Shaping a nanobody against a galectin

The nanobody covers a stretch of beta strands and flanking loops on a galectin, a sugar-binding protein, from a laurasiatherian mammal. This surface mixes aromatic and aliphatic side chains with charged groups and glycine-rich loops, and the binder meets it with CDR2 and CDR3. All structures and effects on binding are computed, and none has been tested by experiment.

Target sequence: MLSAWGRPTCVSRPRPWFPRTPDSPPLNLQNVPHKMSLPEGIRVGTVMRIRGVVPEKAGRFYVNLLCGEGPGGEAALHFNPRLDESTVVFNSLEQGTWGREERGSGIPFQHGQPFDVLLIATEEGFKAVVGDSEYHHFRYRIPPARVRLLEVGGDLQLQSVKIF

Starting binder: QVQLQESGGGLVQAGGSLRLSCAASGQTLSTYDMGWFRQAPGKEREFVALIYRSGINSYYADSVQGRFTISRDNAETTVYLQMNSLKPEDTAVYYCAALKDVIMFRARGFDYWGQGTQVTVSS

A model of the two together, with the target as the first chain:
């Protein structure tokens, strides 16, 4: 017997994706900034993969590799694509003070377009790869083993963050 | 150099609403991420809300999530904090701040600060 309030007979509703239309929005930011705990730090060979979309009016966004959230927290890497300056800025934060900025050549991000970034811990530093191209190598200033948190924020629509 | 001025503070009953404004003197805020902080008597200054310079993303301290909304106007000269469902615990001096480089939700790294506006929530 059908219940009075009905179940208009949908016992289960597998929701297939609707791939046929472009109206499936990019995965919207669920919690920006997005935070991911790295309780064992970063070892040589660790790959941090960040995927997302650059919004049409984006100015800049960032990935921070942080040694903690407490007072006096340090950043082993501040990775900061700046569409408003047509470059990517790399820096560290050491005892509350920004270190020397390093800037890569050009801007490998475009408004309205998806991106795929790898931040790779090498023996000597963090290598940033955007798409299939190496962009910059940031030598260590703070030991990567001290990193405890990855944070992503700013002007982006974040799709995924994965650590390998 | 940016000079920031807050307005809109005052006395309000618990459950009420206020809207704070923060404006630069004769200057746009288009190149800054903007934040609100607050400091209650005897406490450290704490993060309340941040809006990025494009206006696309914003985020809030847990204590105000769902009650407060940060926004900026179309001319990018003013940043607002709409405060709803106010509680006595929201009583504080509220500060507007401008930031060129974001690192976490802390006062460290904000380059320019307003003088503050008092919000008092009575029971």
């Amino acid at each position: 017997m059908l219940s009075a309030w009905g179940r208009p007979t949908c016992v289960s509703r597998p929701r297939p994706w609707f791939p046929r239309t472009p109206d499936s929005p990019p995965l919207n930011l669920q919690n920006v900034p997005h935070k991911m705990s790295l309780p064992e730090g970063i070892r040589v060979g660790t790959v941090m993969r960040i995927r997302g979309v650059v919004p049409e009016k984006a100015g800049r966004f960032y990935v921070n590799l942080l040694c903690g959230e407490g007072p006096g927290g340090e950043a082993a890497l501040h990775f900061n694509p700046r569409l408003d300056e047509s470059t990517v800025v790399f820096n560290s934060l050491e005892q509350g003070t920004w270190g020397r900025e390093e800037r890569g050549s050009g801007i490998p991000f475009q408004h309205g377009q998806p991106f795929d970034v790898l931040l790779i811990a090498t023996e000597e530093g963090f290598k940033a790869v955007v798409g299939d191209s190496e962009y910059h190598h940031f030598r260590y200033r703070i030991p990567p083993a001290r990193v405890r948190l990855l944070e992503v924020g700013g002007d982006l629509q974040l799709q995924s963050v994965k650590i390998f | 150099q940016v000079q920031l001025q807050e307005s809109g503070g005052g006395l309000v009953q618990a459950g009420g609403s206020l809207r704070l404004s923060c404006a630069a003197s004769g200057q746009t805020l288009s190149t800054y991420d903007m934040g609100w902080f607050r400091q209650a008597p005897g406490k450290e200054r704490e993060f309340v809300a941040l809006i990025y310079r494009s206006g696309i993303n914003s985020y809030y301290a847990d204590s105000v999530q769902g009650r407060f909304t940060i926004s900026r106007d179309n001319a990018e000269t003013t940043v607002y904090l709409q405060m709803n469902s106010l509680k006595p615990e929201d009583t504080a001096v509220y500060y507007c701040a401008a930031l060129k480089d974001v690192i976490m939700f802390r006062a460290r790294g904000f380059d320019y600060w307003g003088q503050g506006t008092q919000v008092t929530v009575s029971s």

Numbering is sequential along each chain rather than by an antibody scheme. Every replacement is in the binder, and each variant is compared with the baseline, the leading design at that point.

What follows from changing serine 58 to threonine, valine 102 to leucine, arginine 108 to lysine and glycine 109 to tyrosine? On the target, the serine grazes Val32, the valine rests against Tyr62 and the arginine brushes Gly72, Gly73, Gln95 and Gly96, while the glycine has no lasting partner. The variant ranks higher and becomes the baseline. Tyr109 hydrogen-bonds to the backbone of target Gly73, the lysine skims target Pro71 and Gly72, and the other two keep their partners. The new bond may help, but the four replacements share the credit.

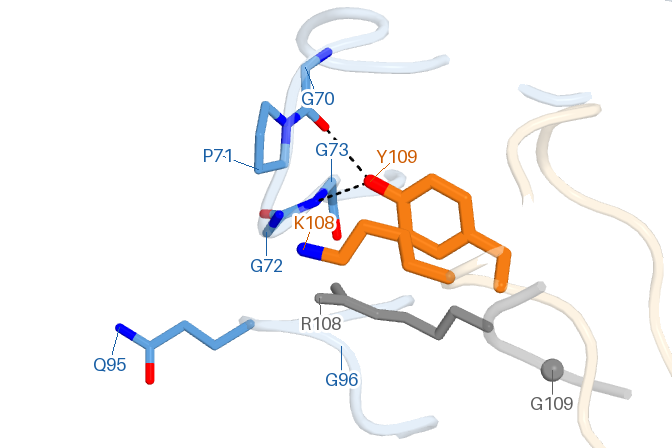
Arginine 108 to lysine and glycine 109 to tyrosine near target Pro71, Gly72 and Gly73, with old side chains gray, new ones orange and target residues blue. Throughout, dashed lines are the polar contacts of just the one model drawn; the description keeps to bonds found in a majority of the models.

How does isoleucine 103 to tryptophan fare, given that the isoleucine nestles among target Asn64, Leu66, Leu93 and Trp98? Predicted affinity is essentially unchanged, and the baseline stays. The tryptophan lies against target Tyr62 instead, and binder Asp101 loses its salt bridge to target Arg82. The larger ring seems to trade contacts without a net gain.

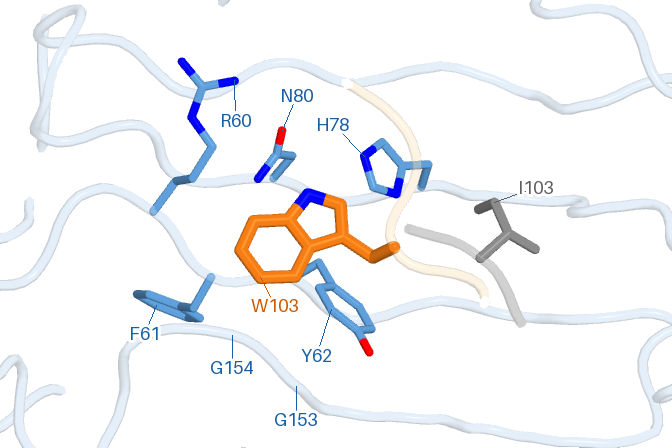
Isoleucine 103 to tryptophan, with target Tyr62, His78 and Asn80.

What about tyrosine 52 to histidine? The tyrosine hydrogen-bonds to target Tyr62 and lies against that ring, Gly153 and Gly154. Predicted affinity falls sharply, and the binder cannot be placed reliably. Histidine is also aromatic, but is probably too short to both cover the glycines and make the bond.

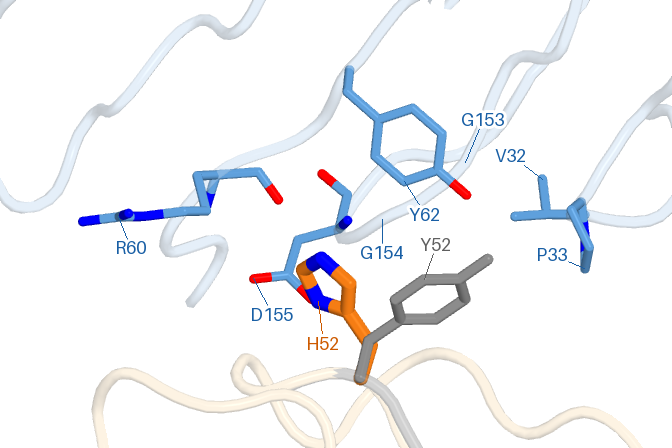
Tyrosine 52 to histidine, overlaid on the baseline pose, with target Tyr62, Gly153 and Gly154.

What if threonine 58 to serine, leucine 99 to arginine, leucine 102 to valine and lysine 108 to arginine are combined? Leu99 has no regular partner, while the others touch target Val32, Tyr62 and the Pro71 loop, respectively, only Leu102 firmly. The variant ranks far lower, with no dependable binding arrangement. Three replacements restore starting residues, which casts suspicion on the bulky, charged Arg99, though it is not tested alone.

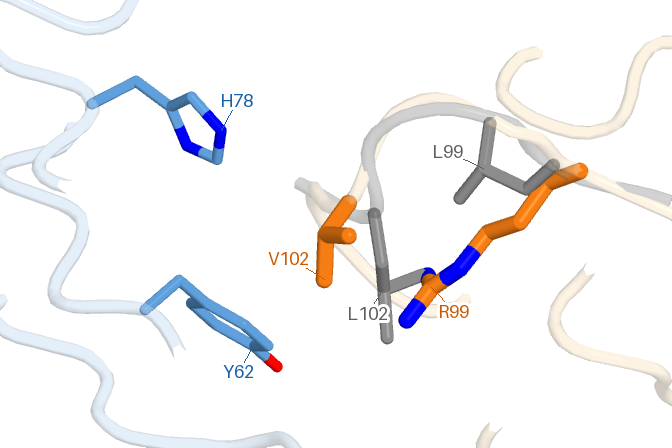
Leucine 102 to valine and leucine 99 to arginine, with target Tyr62 and His78.

Next, what do tyrosine 52 to asparagine, aspartate 101 to valine, isoleucine 103 to valine and tyrosine 109 to asparagine do together? The tyrosines bond to target Tyr62 and Gly73, the aspartate pairs with target Arg82, and the isoleucine meets target Leu66, Leu93 and Trp98. The modelled interface deteriorates severely, leaving the binder's position uncertain. Hydrogen bonds, a charge pair and nonpolar bulk are all disturbed, so blame cannot be divided.

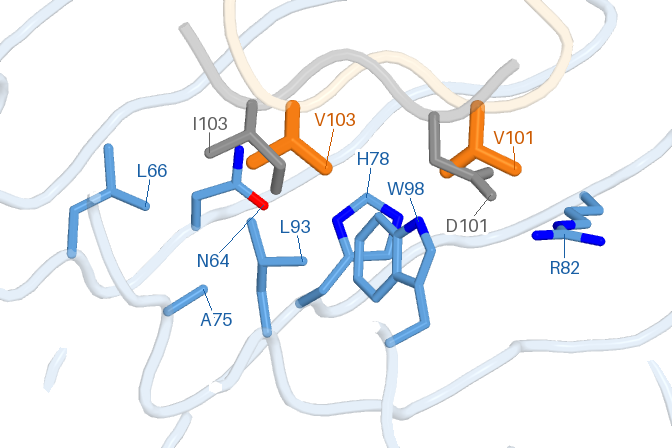
Isoleucine 103 to valine and aspartate 101 to valine, with target Leu66, Arg82, Leu93 and Trp98.

How does tyrosine 52 to glutamine compare, at the position facing target Tyr62, Gly153 and Gly154? It is expected to reduce affinity. The glutamine retains only the Gly154 contact, and binder Asn57 trades its hold on target Val32 and Leu156 for a bond to Asp155. A flexible amide apparently substitutes only partly for the ring and its hydroxyl.

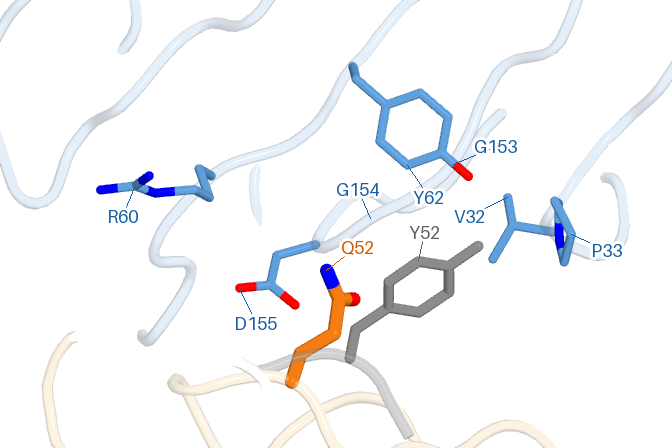
Tyrosine 52 to glutamine, with target Tyr62, Gly153 and Gly154.

And tyrosine 52 to aspartate, against the same target tyrosine and glycines? This variant ranks much lower and yields no trustworthy complex. Aspartate lacks the ring's reach and surface, and its charge may be unwelcome near target Asp155.

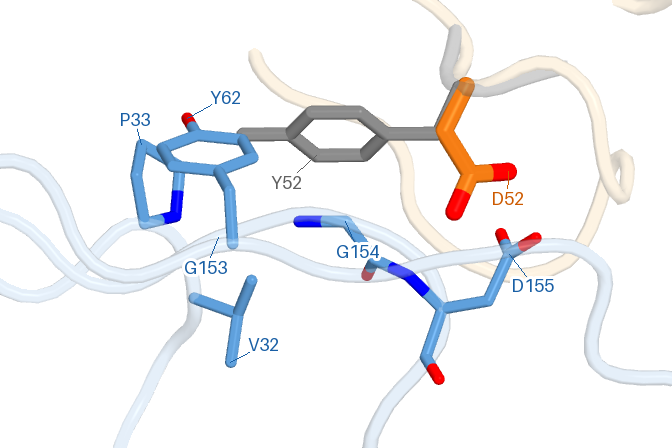
Tyrosine 52 to aspartate, overlaid on the baseline pose, with target Tyr62, Gly154 and Asp155.

What comes of lysine 100 to asparagine, where the lysine makes no persistent contact with the target? Predicted affinity rises greatly, and this becomes the baseline. The asparagine only grazes target Arg60, but binder Arg53 gains a salt bridge to target Asp84 and binder Ser54 a backbone hydrogen bond to target Asp155. Removing a positive charge near Arg60 may ease repulsion and let the loops settle.

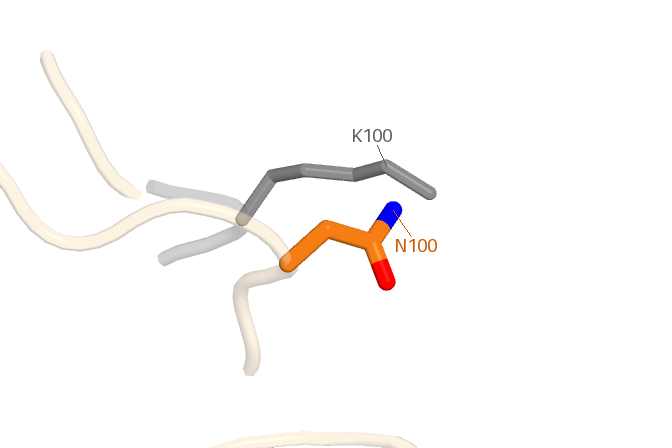
Lysine 100 to asparagine, with no target residue near enough to be drawn.

What happens with tyrosine 52 to alanine, serine 54 to leucine, isoleucine 56 to leucine and aspartate 101 to tyrosine? In order, the old residues engage target Tyr62, Asp155, Pro55 and the pair Arg60 and Arg82. Predicted affinity falls steeply, and no convincing placement emerges. Losing Tyr52 could suffice, judging by its single replacements, but the serine's hydroxyl and the aspartate's charge vanish too.

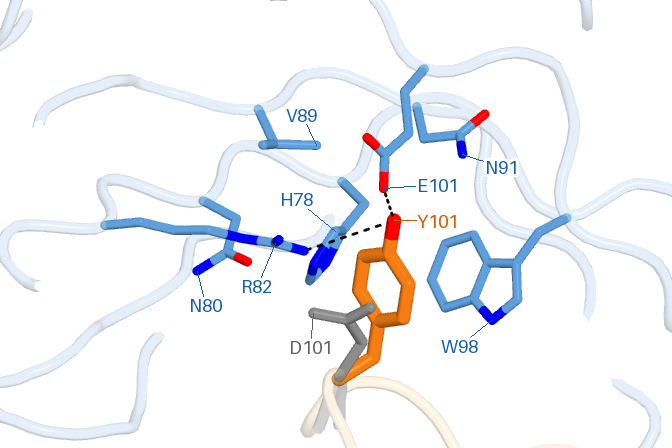
Aspartate 101 to tyrosine, with target His78, Arg82, Trp98 and Glu101.

Does leucine 99 to valine matter, when the leucine has no consistent target partner? The modelled interface improves, and the valine is carried forward. It has no partner either, but its neighbours adjust: the backbones of binder Asn100 and Ile103 hydrogen-bond to target Arg60 and Asn64, and binder Asp101 bonds to target His78. Some contacts go, including that aspartate's salt bridge to Arg60. The smaller, branched side chain probably acts by reshaping CDR3.

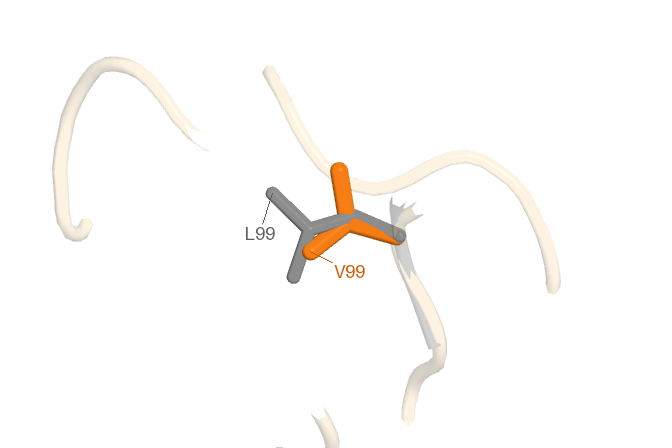
Leucine 99 to valine, with no target residue within drawing range.

How do serine 54 to asparagine, glycine 55 to glutamate, asparagine 57 to aspartate and tyrosine 59 to isoleucine work together? On the target, the serine bonds to Asp155, the glycine brushes it, the asparagine bonds to the backbone of Gly154 and Leu156, and the tyrosine meets Pro33 and Lys35. The variant ranks far lower, its docking unresolved. Two new acids near target Asp155 and lost hydrogen-bond donors are plausible causes, though none is isolated.

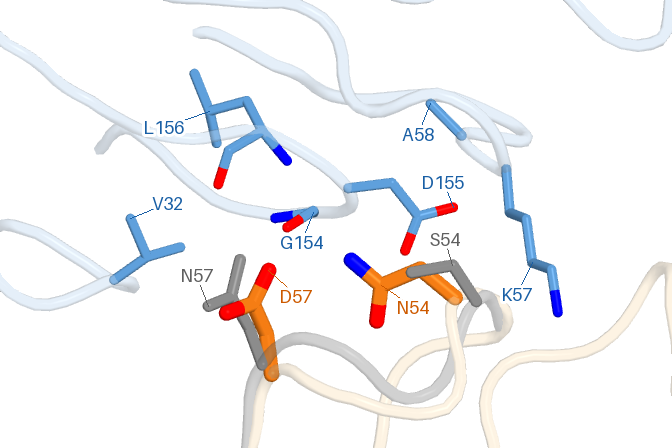
Asparagine 57 to aspartate and serine 54 to asparagine, overlaid on the baseline pose, with target Gly154, Asp155 and Leu156.

What results from threonine 58 to serine, arginine 106 to serine, alanine 107 to glutamate and tyrosine 109 to phenylalanine? The threonine skims target Val32 and Pro33, the arginine bonds to the backbone of target Glu69, the alanine has no partner, and the tyrosine now lies against target Leu93 and Gly96. The ranking hardly moves, so the baseline stands. The arginine's bond disappears, but Phe109 keeps the tyrosine's contacts and joins binder Lys108 against target Pro71. Gains and losses may cancel.

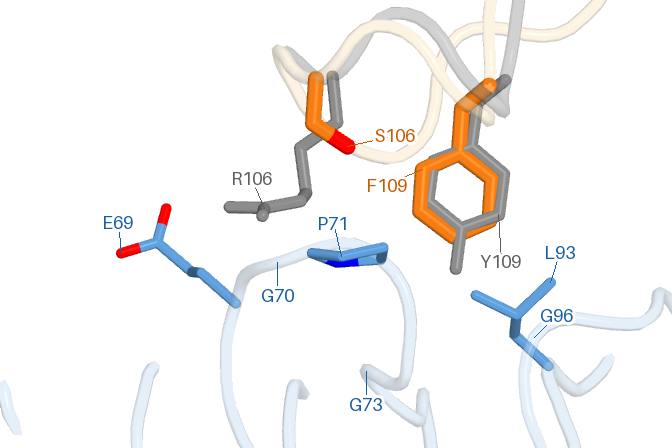
Tyrosine 109 to phenylalanine and arginine 106 to serine, with target Glu69, Pro71, Leu93 and Gly96.

What does tyrosine 109 to glutamine do where the ring covers target Leu93 and Gly96? The modelled interface deteriorates. Glutamine only just reaches Leu93, and the bonds from binder Asn100 to target Arg60 and binder Asp101 to target His78 are lost, although the aspartate again pairs with Arg60. A broad nonpolar face here may help steady the loop.

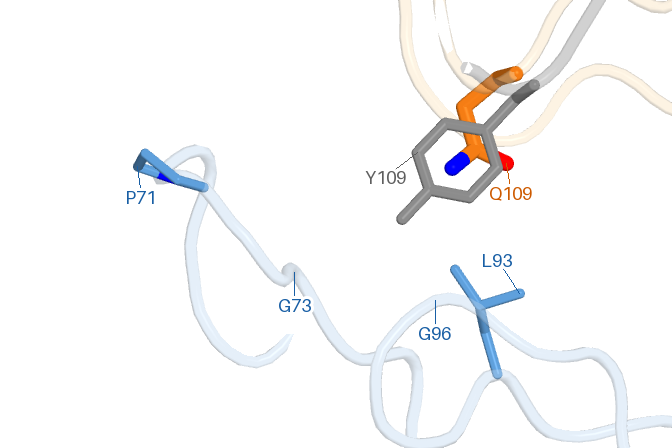
Tyrosine 109 to glutamine, with target Leu93 and Gly96.

Consider arginine 53 to lysine: what follows when the old side chain lies along target Gly59 and Arg60 and pairs with target Asp84? The replacement is expected to reduce affinity greatly. The binder shifts, the lysine merely brushes target Asp155, and hydrogen bonds to target Lys35, Arg60 and His78 are lost. Charge alone seems insufficient: arginine's flat guanidinium can lie against another arginine while reaching an acid.

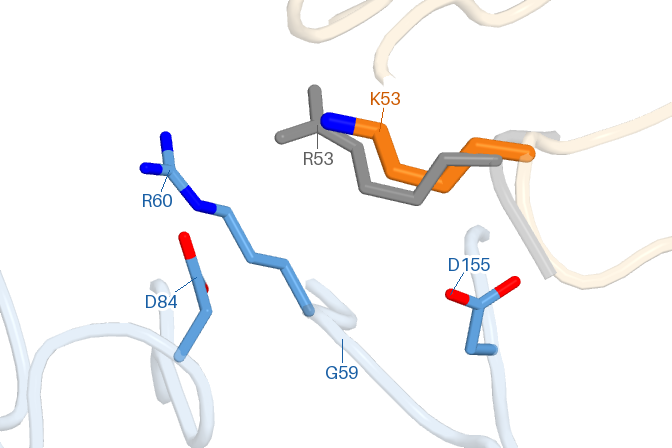
Arginine 53 to lysine, with target Gly59, Arg60, Asp84 and Asp155.

What about tyrosine 52 to isoleucine, asparagine 57 to phenylalanine, threonine 58 to isoleucine and aspartate 101 to tyrosine? The first two bond to target Tyr62 and the Gly154 loop, the threonine grazes target Val32 and Pro33, and the aspartate holds target His78 and Arg82. Predicted affinity falls drastically, with no credible bound structure. Added hydrophobic bulk apparently cannot replace these directed polar contacts, though individual effects remain unknown.

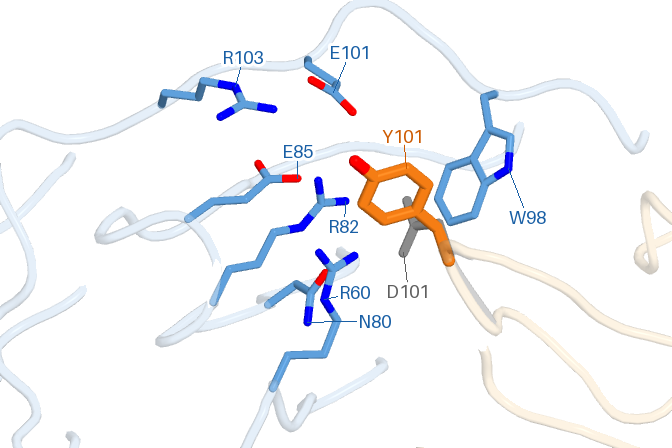
Aspartate 101 to tyrosine, overlaid on the baseline pose, with target Arg60, Arg82, Trp98 and Glu101.

How does tyrosine 109 to phenylalanine fare alone, where the tyrosine rests against target Leu93 and Gly96? It ranks about level, and the tyrosine stays. Phenylalanine keeps both contacts. Together with the glutamine result, this suggests that the ring matters and the hydroxyl is dispensable.

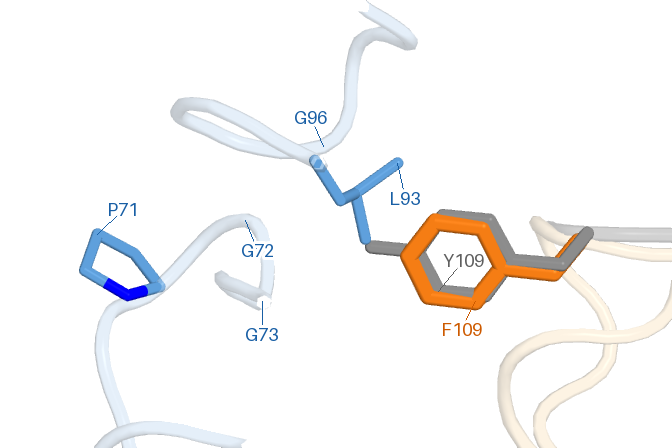
Tyrosine 109 to phenylalanine, with target Pro71, Leu93 and Gly96.

The best design overall carries serine 58 to threonine, leucine 99 to valine, lysine 100 to asparagine, valine 102 to leucine, arginine 108 to lysine and glycine 109 to tyrosine. It ranks far higher than the start, and its interface is modelled with confidence.

Final binder: QVQLQESGGGLVQAGGSLRLSCAASGQTLSTYDMGWFRQAPGKEREFVALIYRSGINTYYADSVQGRFTISRDNAETTVYLQMNSLKPEDTAVYYCAAVNDLIMFRAKYFDYWGQGTQVTVSS

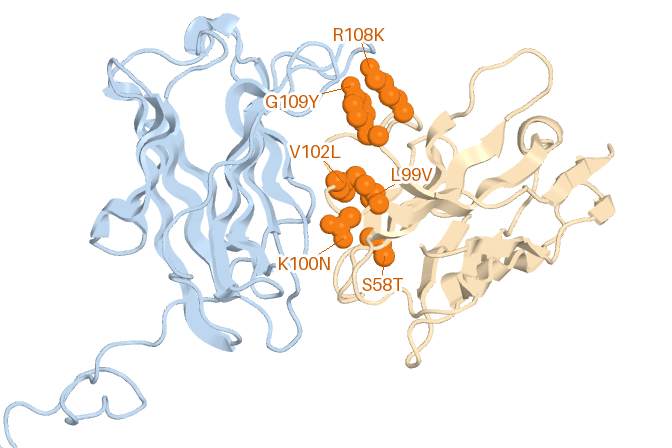
The final complex, with the target pale blue, the binder pale orange and side chains that differ from the start as orange spheres.

In CDR2, the predictions favor tyrosine at 52 against target Tyr62, Gly153 and Gly154, and arginine at 53 reaching target Asp84. Binder Ser54, Asn57 and Tyr59 supply hydrogen bonds to target Asp155, the neighbouring backbone and Lys35, though they are changed only in groups.

In CDR3, they favor valine at 99, neutral asparagine at 100 and an aromatic ring at 109 over target Leu93 and Gly96. Binder Asp101, never replaced alone, holds target His78 and Arg82, while binder Ile103 meets target Leu93 and Trp98 and gains nothing from becoming tryptophan. The predictions argue against smaller side chains at 52, lysine at 53 or 100, glutamine at 109 and, less certainly, arginine at 99 or added acids near target Asp155.